# Designing a minibinder for a phosphohistidine phosphatase

The target is a phosphohistidine phosphatase from a Xanthomonadales bacterium.

Target sequence: MNQRGKNSAPIMGQRLSKKSIQPQIVLCSTAARAQATAQKVLDQIPQKYEIQFLKDLYHAYPDEILNIVSKVSDNYQNIMIVGHNPGLTELANDLMGEYHFPNIPTAGLVTFELDIDSWSAIVDMPNPAILLDYDYPKKSK

Starting binder: RRLYFLLSPESYLEAFRAFIKEARAVAKSRNRRARRRVRKRARFFLRWLRLGPGREADLISEAEREELRRLYRAFSQ

All structures and binding changes here are computed predictions, not measurements.

## Trial 1

The binder takes isoleucine in place of Tyr4, leucine in place of Phe5 and lysine in place of Arg41. Against the target, Tyr4 packs on Ile21 and Met80, Phe5 lies among Ile81, Leu88 and Phe112, and Arg41 bonds to Glu90 and the His59 and Ala60 backbone.

Predicted affinity falls below that of the starting design. The smaller strand residues keep their backbone pairing but shed some packing, and Lys41 loses arginine's polar bonds. Either loss could be responsible.

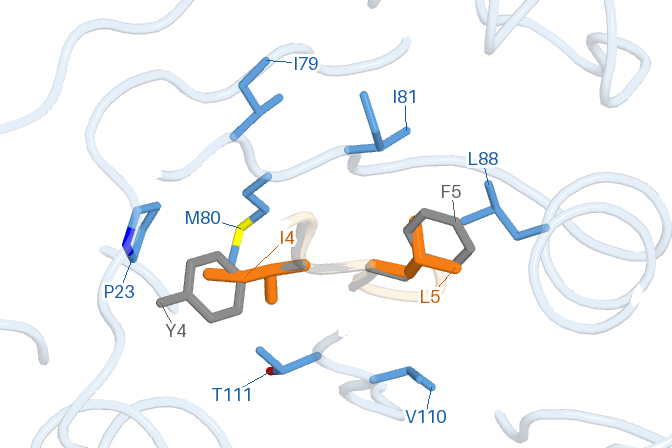
Binder Ile4 and Leu5 near target Met80, Ile81 and Leu88, with old side chains gray, new ones orange and target residues blue. In every panel, a dashed line is a polar contact in that particular model; the text counts only contacts that most of the models share.

## Trial 2

Tryptophan stands in place of Tyr12, which hydrogen-bonds to target Asn85 and Asn103, and glutamine in place of Arg41, the partner of target Glu90.

Engagement will likely be preserved, and the starting design stays. Trp12 trades hydrogen bonds for broader packing, while Gln41 still hydrogen-bonds to Glu90, so a charge at 41 may be dispensable.

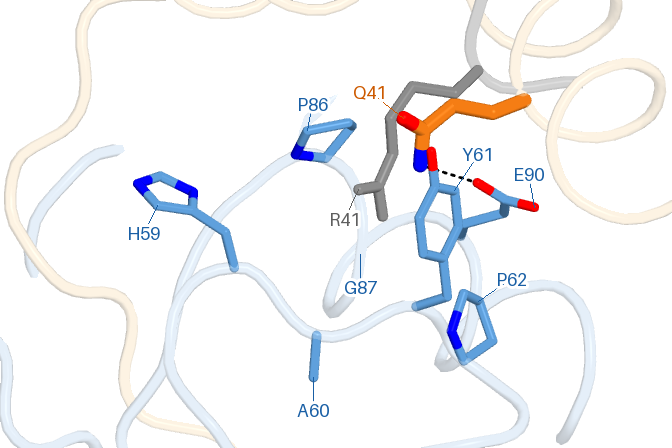
Glutamine in place of Arg41, near target Tyr61, Pro86 and Glu90.

## Trial 3

Isoleucine at 4 and leucine at 5 return, with methionine in place of Arg1, which hydrogen-bonds to the target backbone at Asp74, Tyr76 and Asp117.

The modelled interaction is strengthened, and all three replacements carry forward. Met1 gives up those bonds but packs along target Ile116 through Trp119, a plausible home for a flexible, nonpolar chain. The contrast with trial 1 suggests that Met1 helps, Lys41 hurts, or both.

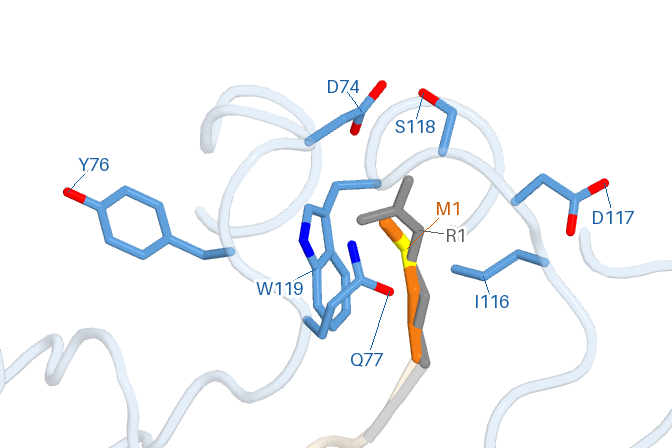
Methionine in place of Arg1, near target Asp74, Ile116 and Trp119.

## Trial 4

Glycine goes in place of Leu3, which packs on target Ile79 and Ile81, and tyrosine in place of Val38, which grazes target Tyr61.

The predicted association deteriorates sharply. The binder shifts and its strand pairs differently, while Tyr38 remains marginal. Glycine offers nothing to bury and favors strands poorly, making it the likelier cause.

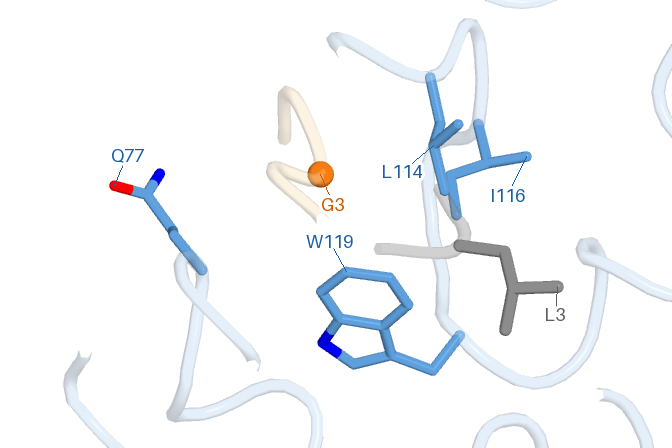
Glycine in place of Leu3 near target Leu114 and Trp119, with the old binder laid onto the new pose.

## Trial 5

Next come glutamate in place of Leu5, which touches target Ile81 and Ala92, and alanine in place of Leu7, which nestles against target His84, Leu88 and Ile104.

Compared with the best design so far, this binder shows a predicted loss of affinity. It repositions, with Glu5 reaching target Lys19 and Ala7 taking over the backbone partners of Leu6. Probably the original placement cannot accommodate a buried charge together with lost packing.

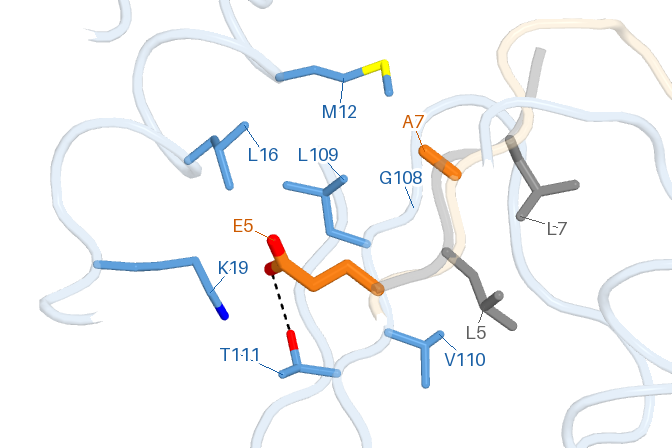
Binder Glu5 and Ala7, with target Lys19, Val110 and Thr111.

## Trial 6

The helices receive leucine in place of Glu22, which hydrogen-bonds to target Tyr61, and methionine in place of Phe44, which rests on target Pro86 and Thr89.

Computed affinity stands far below that of the best design so far. Leu22 makes no lasting contact, and although Met44 finds packing, binder Arg37 and Arg41 lose some of their contacts. The helices' hold around target Tyr61 seems to loosen.

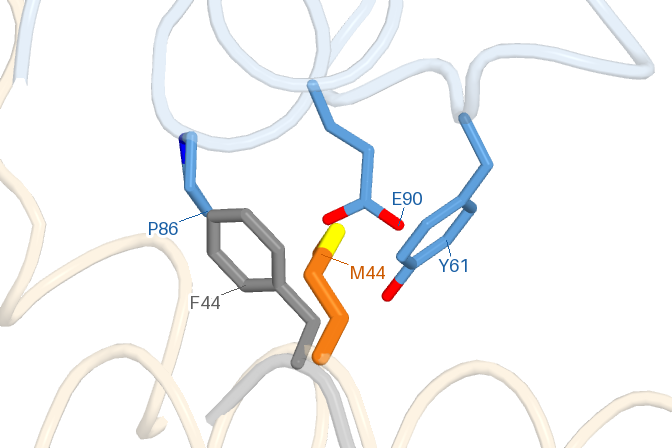
Methionine in place of Phe44 near target Tyr61, Pro86 and Glu90, with the old binder laid onto the new pose.

## Trial 7

Glutamine appears in place of both Tyr12, the partner of target Asn85 and Asn103, and Glu22, the partner of target Tyr61.

Engagement will likely be impaired. Gln22 keeps its hydrogen bond, but Gln12 only brushes the asparagines. Given tryptophan's showing in trial 2, position 12 may prefer a large ring.

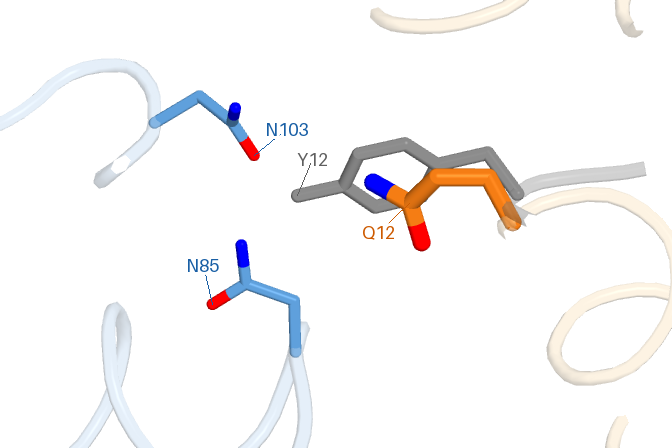
Glutamine in place of Tyr12, near target Asn85 and Asn103.

## Trial 8

The binder takes phenylalanine in place of Arg2, valine in place of Leu6 and threonine in place of Ser8. On the target, Arg2 forms a salt bridge with Glu113, Leu6 contacts Thr37, Val41 and Met80, and Ser8 bonds to the Ala34 backbone.

The modelled interaction is undermined. Phe2 and Thr8 add packing but forfeit those polar bonds, and the shorter Val6 no longer reaches Thr37 or Val41. Any of these could contribute.

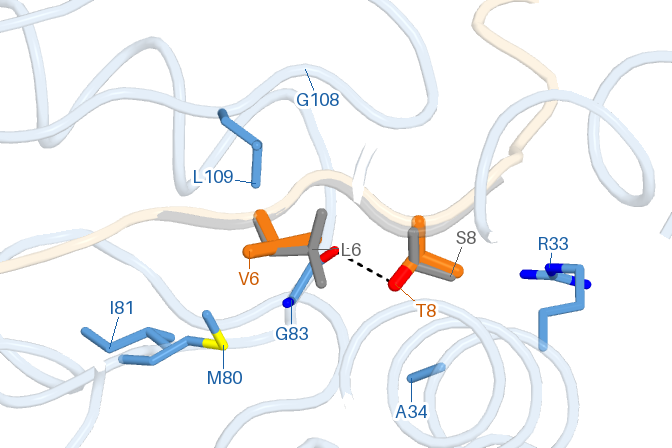
Binder Val6 and Thr8, near target Ala34, Met80 and Gly83.

## Trial 9

Phenylalanine goes in place of Leu6, between the target's Thr37 helix and Met80 strand, and glycine in place of Arg41, which contacts target Tyr61, Pro86 and Glu90.

The association seems to deteriorate greatly in the prediction. Phe6 keeps most neighbors except Met80, whereas Gly41 loses nearly everything, and binder Glu22 drops its bond to Tyr61. Glycine, which also destabilizes helices, is the stronger suspect.

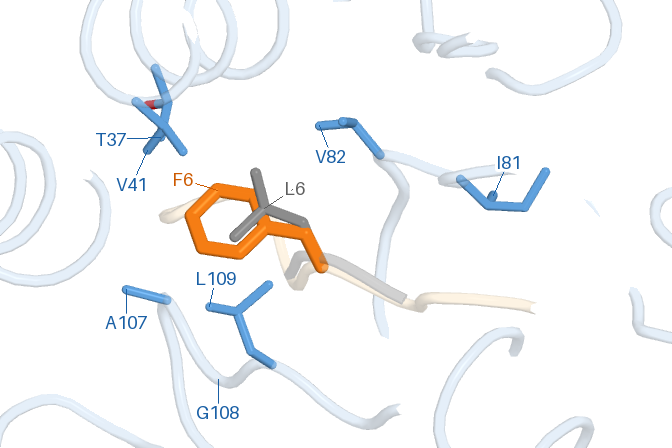
Phenylalanine in place of Leu6, near target Thr37, Val41 and Leu109.

## Trial 10

Here proline is in place of Met1, which lies against target Asp74 and Trp119, and tyrosine in place of Arg41, the salt-bridge partner of target Glu90.

This binder shows a large loss of predicted affinity. Pro1 packs less widely, and binder Leu3 loses target Ile81. Tyr41 finds backbone hydrogen bonds but only packs on Glu90. A disturbed strand end or a poorly fitting ring could each explain it.

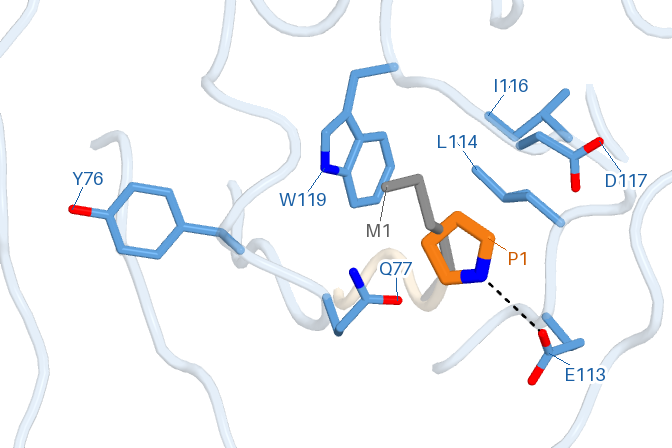
Proline in place of Met1, near target Gln77, Ile116 and Trp119.

## Trial 11

Threonine comes in place of Glu10, which hydrogen-bonds to target His84, and valine in place of Phe45, which packs on target Pro86.

Predicted affinity rises above that of the best design so far, and both replacements are kept. Thr10 bonds to the target's Asn85 backbone, binder Ser8 picks up His84, and Val45 hardly reaches Pro86. A smaller polar residue may seat the loop better, though neither replacement is tested alone.

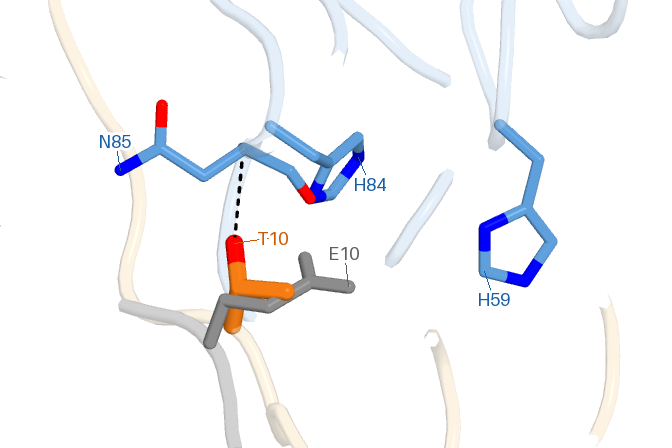
Threonine in place of Glu10, near target His84 and Asn85.

## Trial 12

The binder has alanine in place of Arg50 and valine in place of Ala57; neither original touches the target steadily.

Engagement will likely be enhanced, so both carry forward. The new residues also stay clear of the target, while binder Thr10 gains hydrogen bonds to target Asn85 and Thr106. Any benefit is presumably indirect.

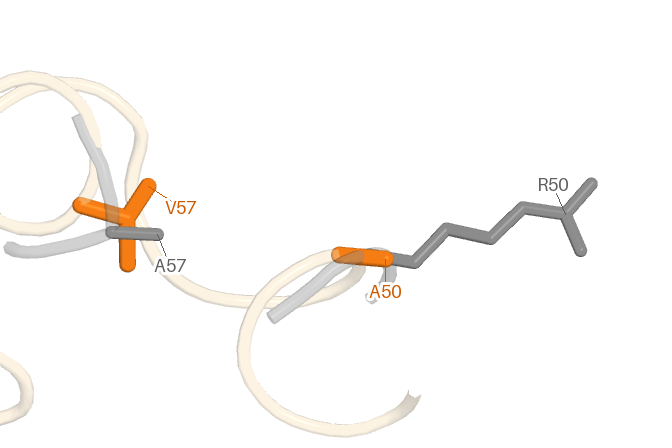
Binder Ala50 and Val57, with no target residue close enough to draw.

## Trial 13

Proline goes in place of Leu7, whose backbone pairs with target Ala107 and Gly108.

The computed interaction is weakened. Pro7 still touches target Leu88 and Ile104 but loses packing on His84 and Asn85, along with the Gly108 bond. Proline has no amide hydrogen to donate, which likely frays the pairing.

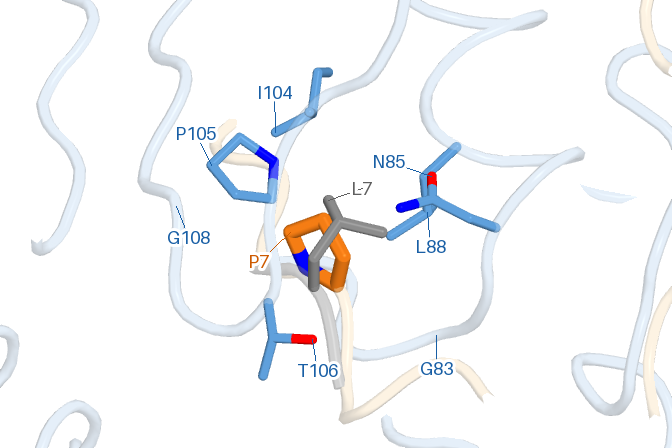
Proline in place of Leu7, near target Leu88, Ile104 and Gly108.

## Trial 14

Alanine stands in place of Gly52, a loop residue without stable target contact.

The predicted association improves, and Ala52 is kept. It touches no target residue steadily either, and binder Leu51 loses target Pro102, so the contacts do not explain the gain. Alanine may stiffen the loop.

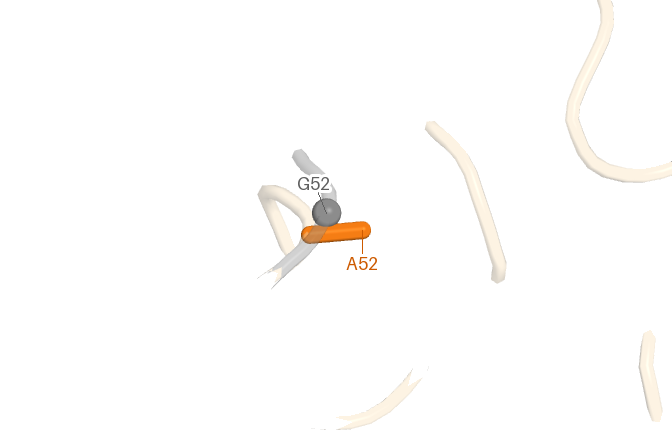
Alanine in place of Gly52, with no target residue close enough to draw.

## Trial 15

The strand takes leucine in place of Ile4, which touches target Pro23 and Met80, and phenylalanine in place of Leu6, whose target neighbors include Met80 and Val82.

Against the best design so far, modelled affinity drops. Leu4 exchanges Pro23 for target Leu109 and Thr111, while Phe6 loses Met80 and Val82. The ring may fit this site poorly, or the strand may miss isoleucine's branching.

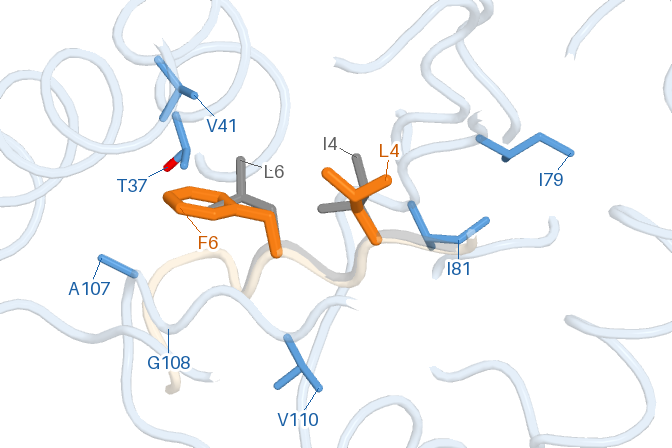
Binder Leu4 and Phe6, near target Thr37, Val41 and Ile81.

## Trial 16

Leucine goes in place of Glu14, which bonds to target Arg33 and Tyr58, and of Arg37, which pairs with target Asp63 and Glu64.

Predicted affinity stands below that of the best design so far. Leu14 loses steady contact, and Leu37 keeps only target Tyr61. These charged patches apparently want complementary charges.

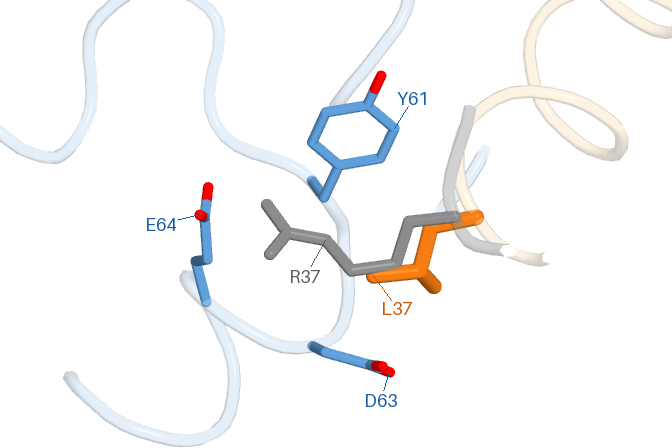
Leucine in place of Arg37, near target Tyr61, Asp63 and Glu64.

## Trial 17

The replacements are histidine in place of Leu5, lysine in place of Leu6 and threonine in place of Arg47. The leucines occupy largely nonpolar target sites by Ile81 and Val82, and Arg47 rests on target Tyr99.

Engagement will likely be severely impaired. His5 and Lys6 pack well and find backbone hydrogen bonds, while Thr47 scarcely meets Tyr99. Those bonds probably cannot repay the cost of burying polar groups, especially lysine's charge.

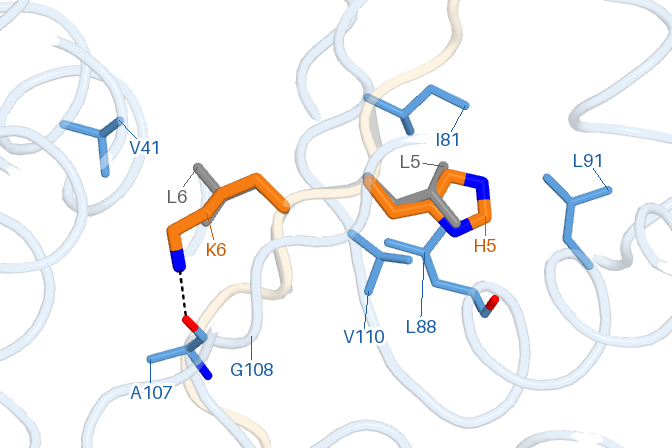
Binder His5 and Lys6, near target Val41, Leu88 and Ala107.

## Trial 18

Glutamine goes in place of Leu7, which packs on target His84, Asn85, Leu88 and Ile104.

The modelled interaction is preserved, and Leu7 stays. Gln7 keeps the packing and strand pairing and adds hydrogen bonds to Asn85 and the Ile104 backbone. This site seems to accept a polar group that finds partners.

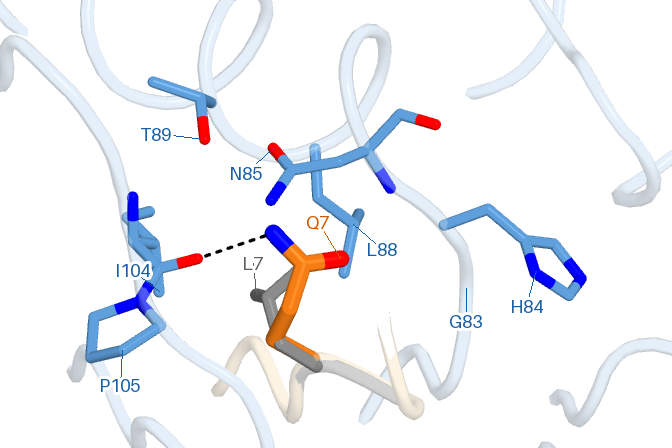
Glutamine in place of Leu7, near target Asn85, Leu88 and Ile104.

## What this target wants

The best design overall comes from trial 14, carrying Met1, Ile4, Leu5, Thr10, Val45, Ala50, Ala52 and Val57. It is predicted to bind far better than the start, with a confidently modelled interface.

Final binder: MRLILLLSPTSYLEAFRAFIKEARAVAKSRNRRARRRVRKRARFVLRWLALAPGREVDLISEAEREELRRLYRAFSQ

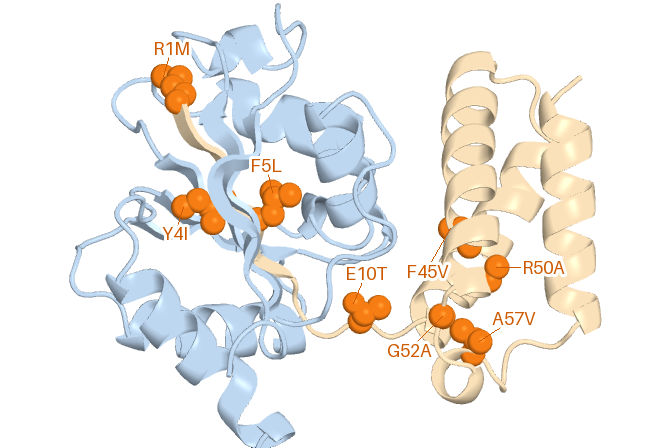
The final complex, with the target pale blue, the binder pale orange and side chains changed from the start as orange spheres.

The predictions favor a binder strand, residues 1 to 7, paired between the target's Ile79–Ile81 and Val110–Phe112 strands. They favor methionine at 1, nonpolar side chains at 3 to 6 with leucine at 6, and leucine or glutamine at 7. Small hydroxyl residues at 8 and 10 suit target His84 and Asn85, with an aromatic ring at 12.

On the helices, they favor binder Glu14 facing target Arg33, Arg37 facing Asp63 and Glu64, a hydrogen-bonding residue at 22 for Tyr61, and Phe44 on Pro86. Arginine, or perhaps glutamine, suits position 41 opposite target Glu90.

They disfavor glycine or proline in the strand, charges at 5 and 6, and stripping the helices of their polar partners, though most of this evidence comes from combined replacements.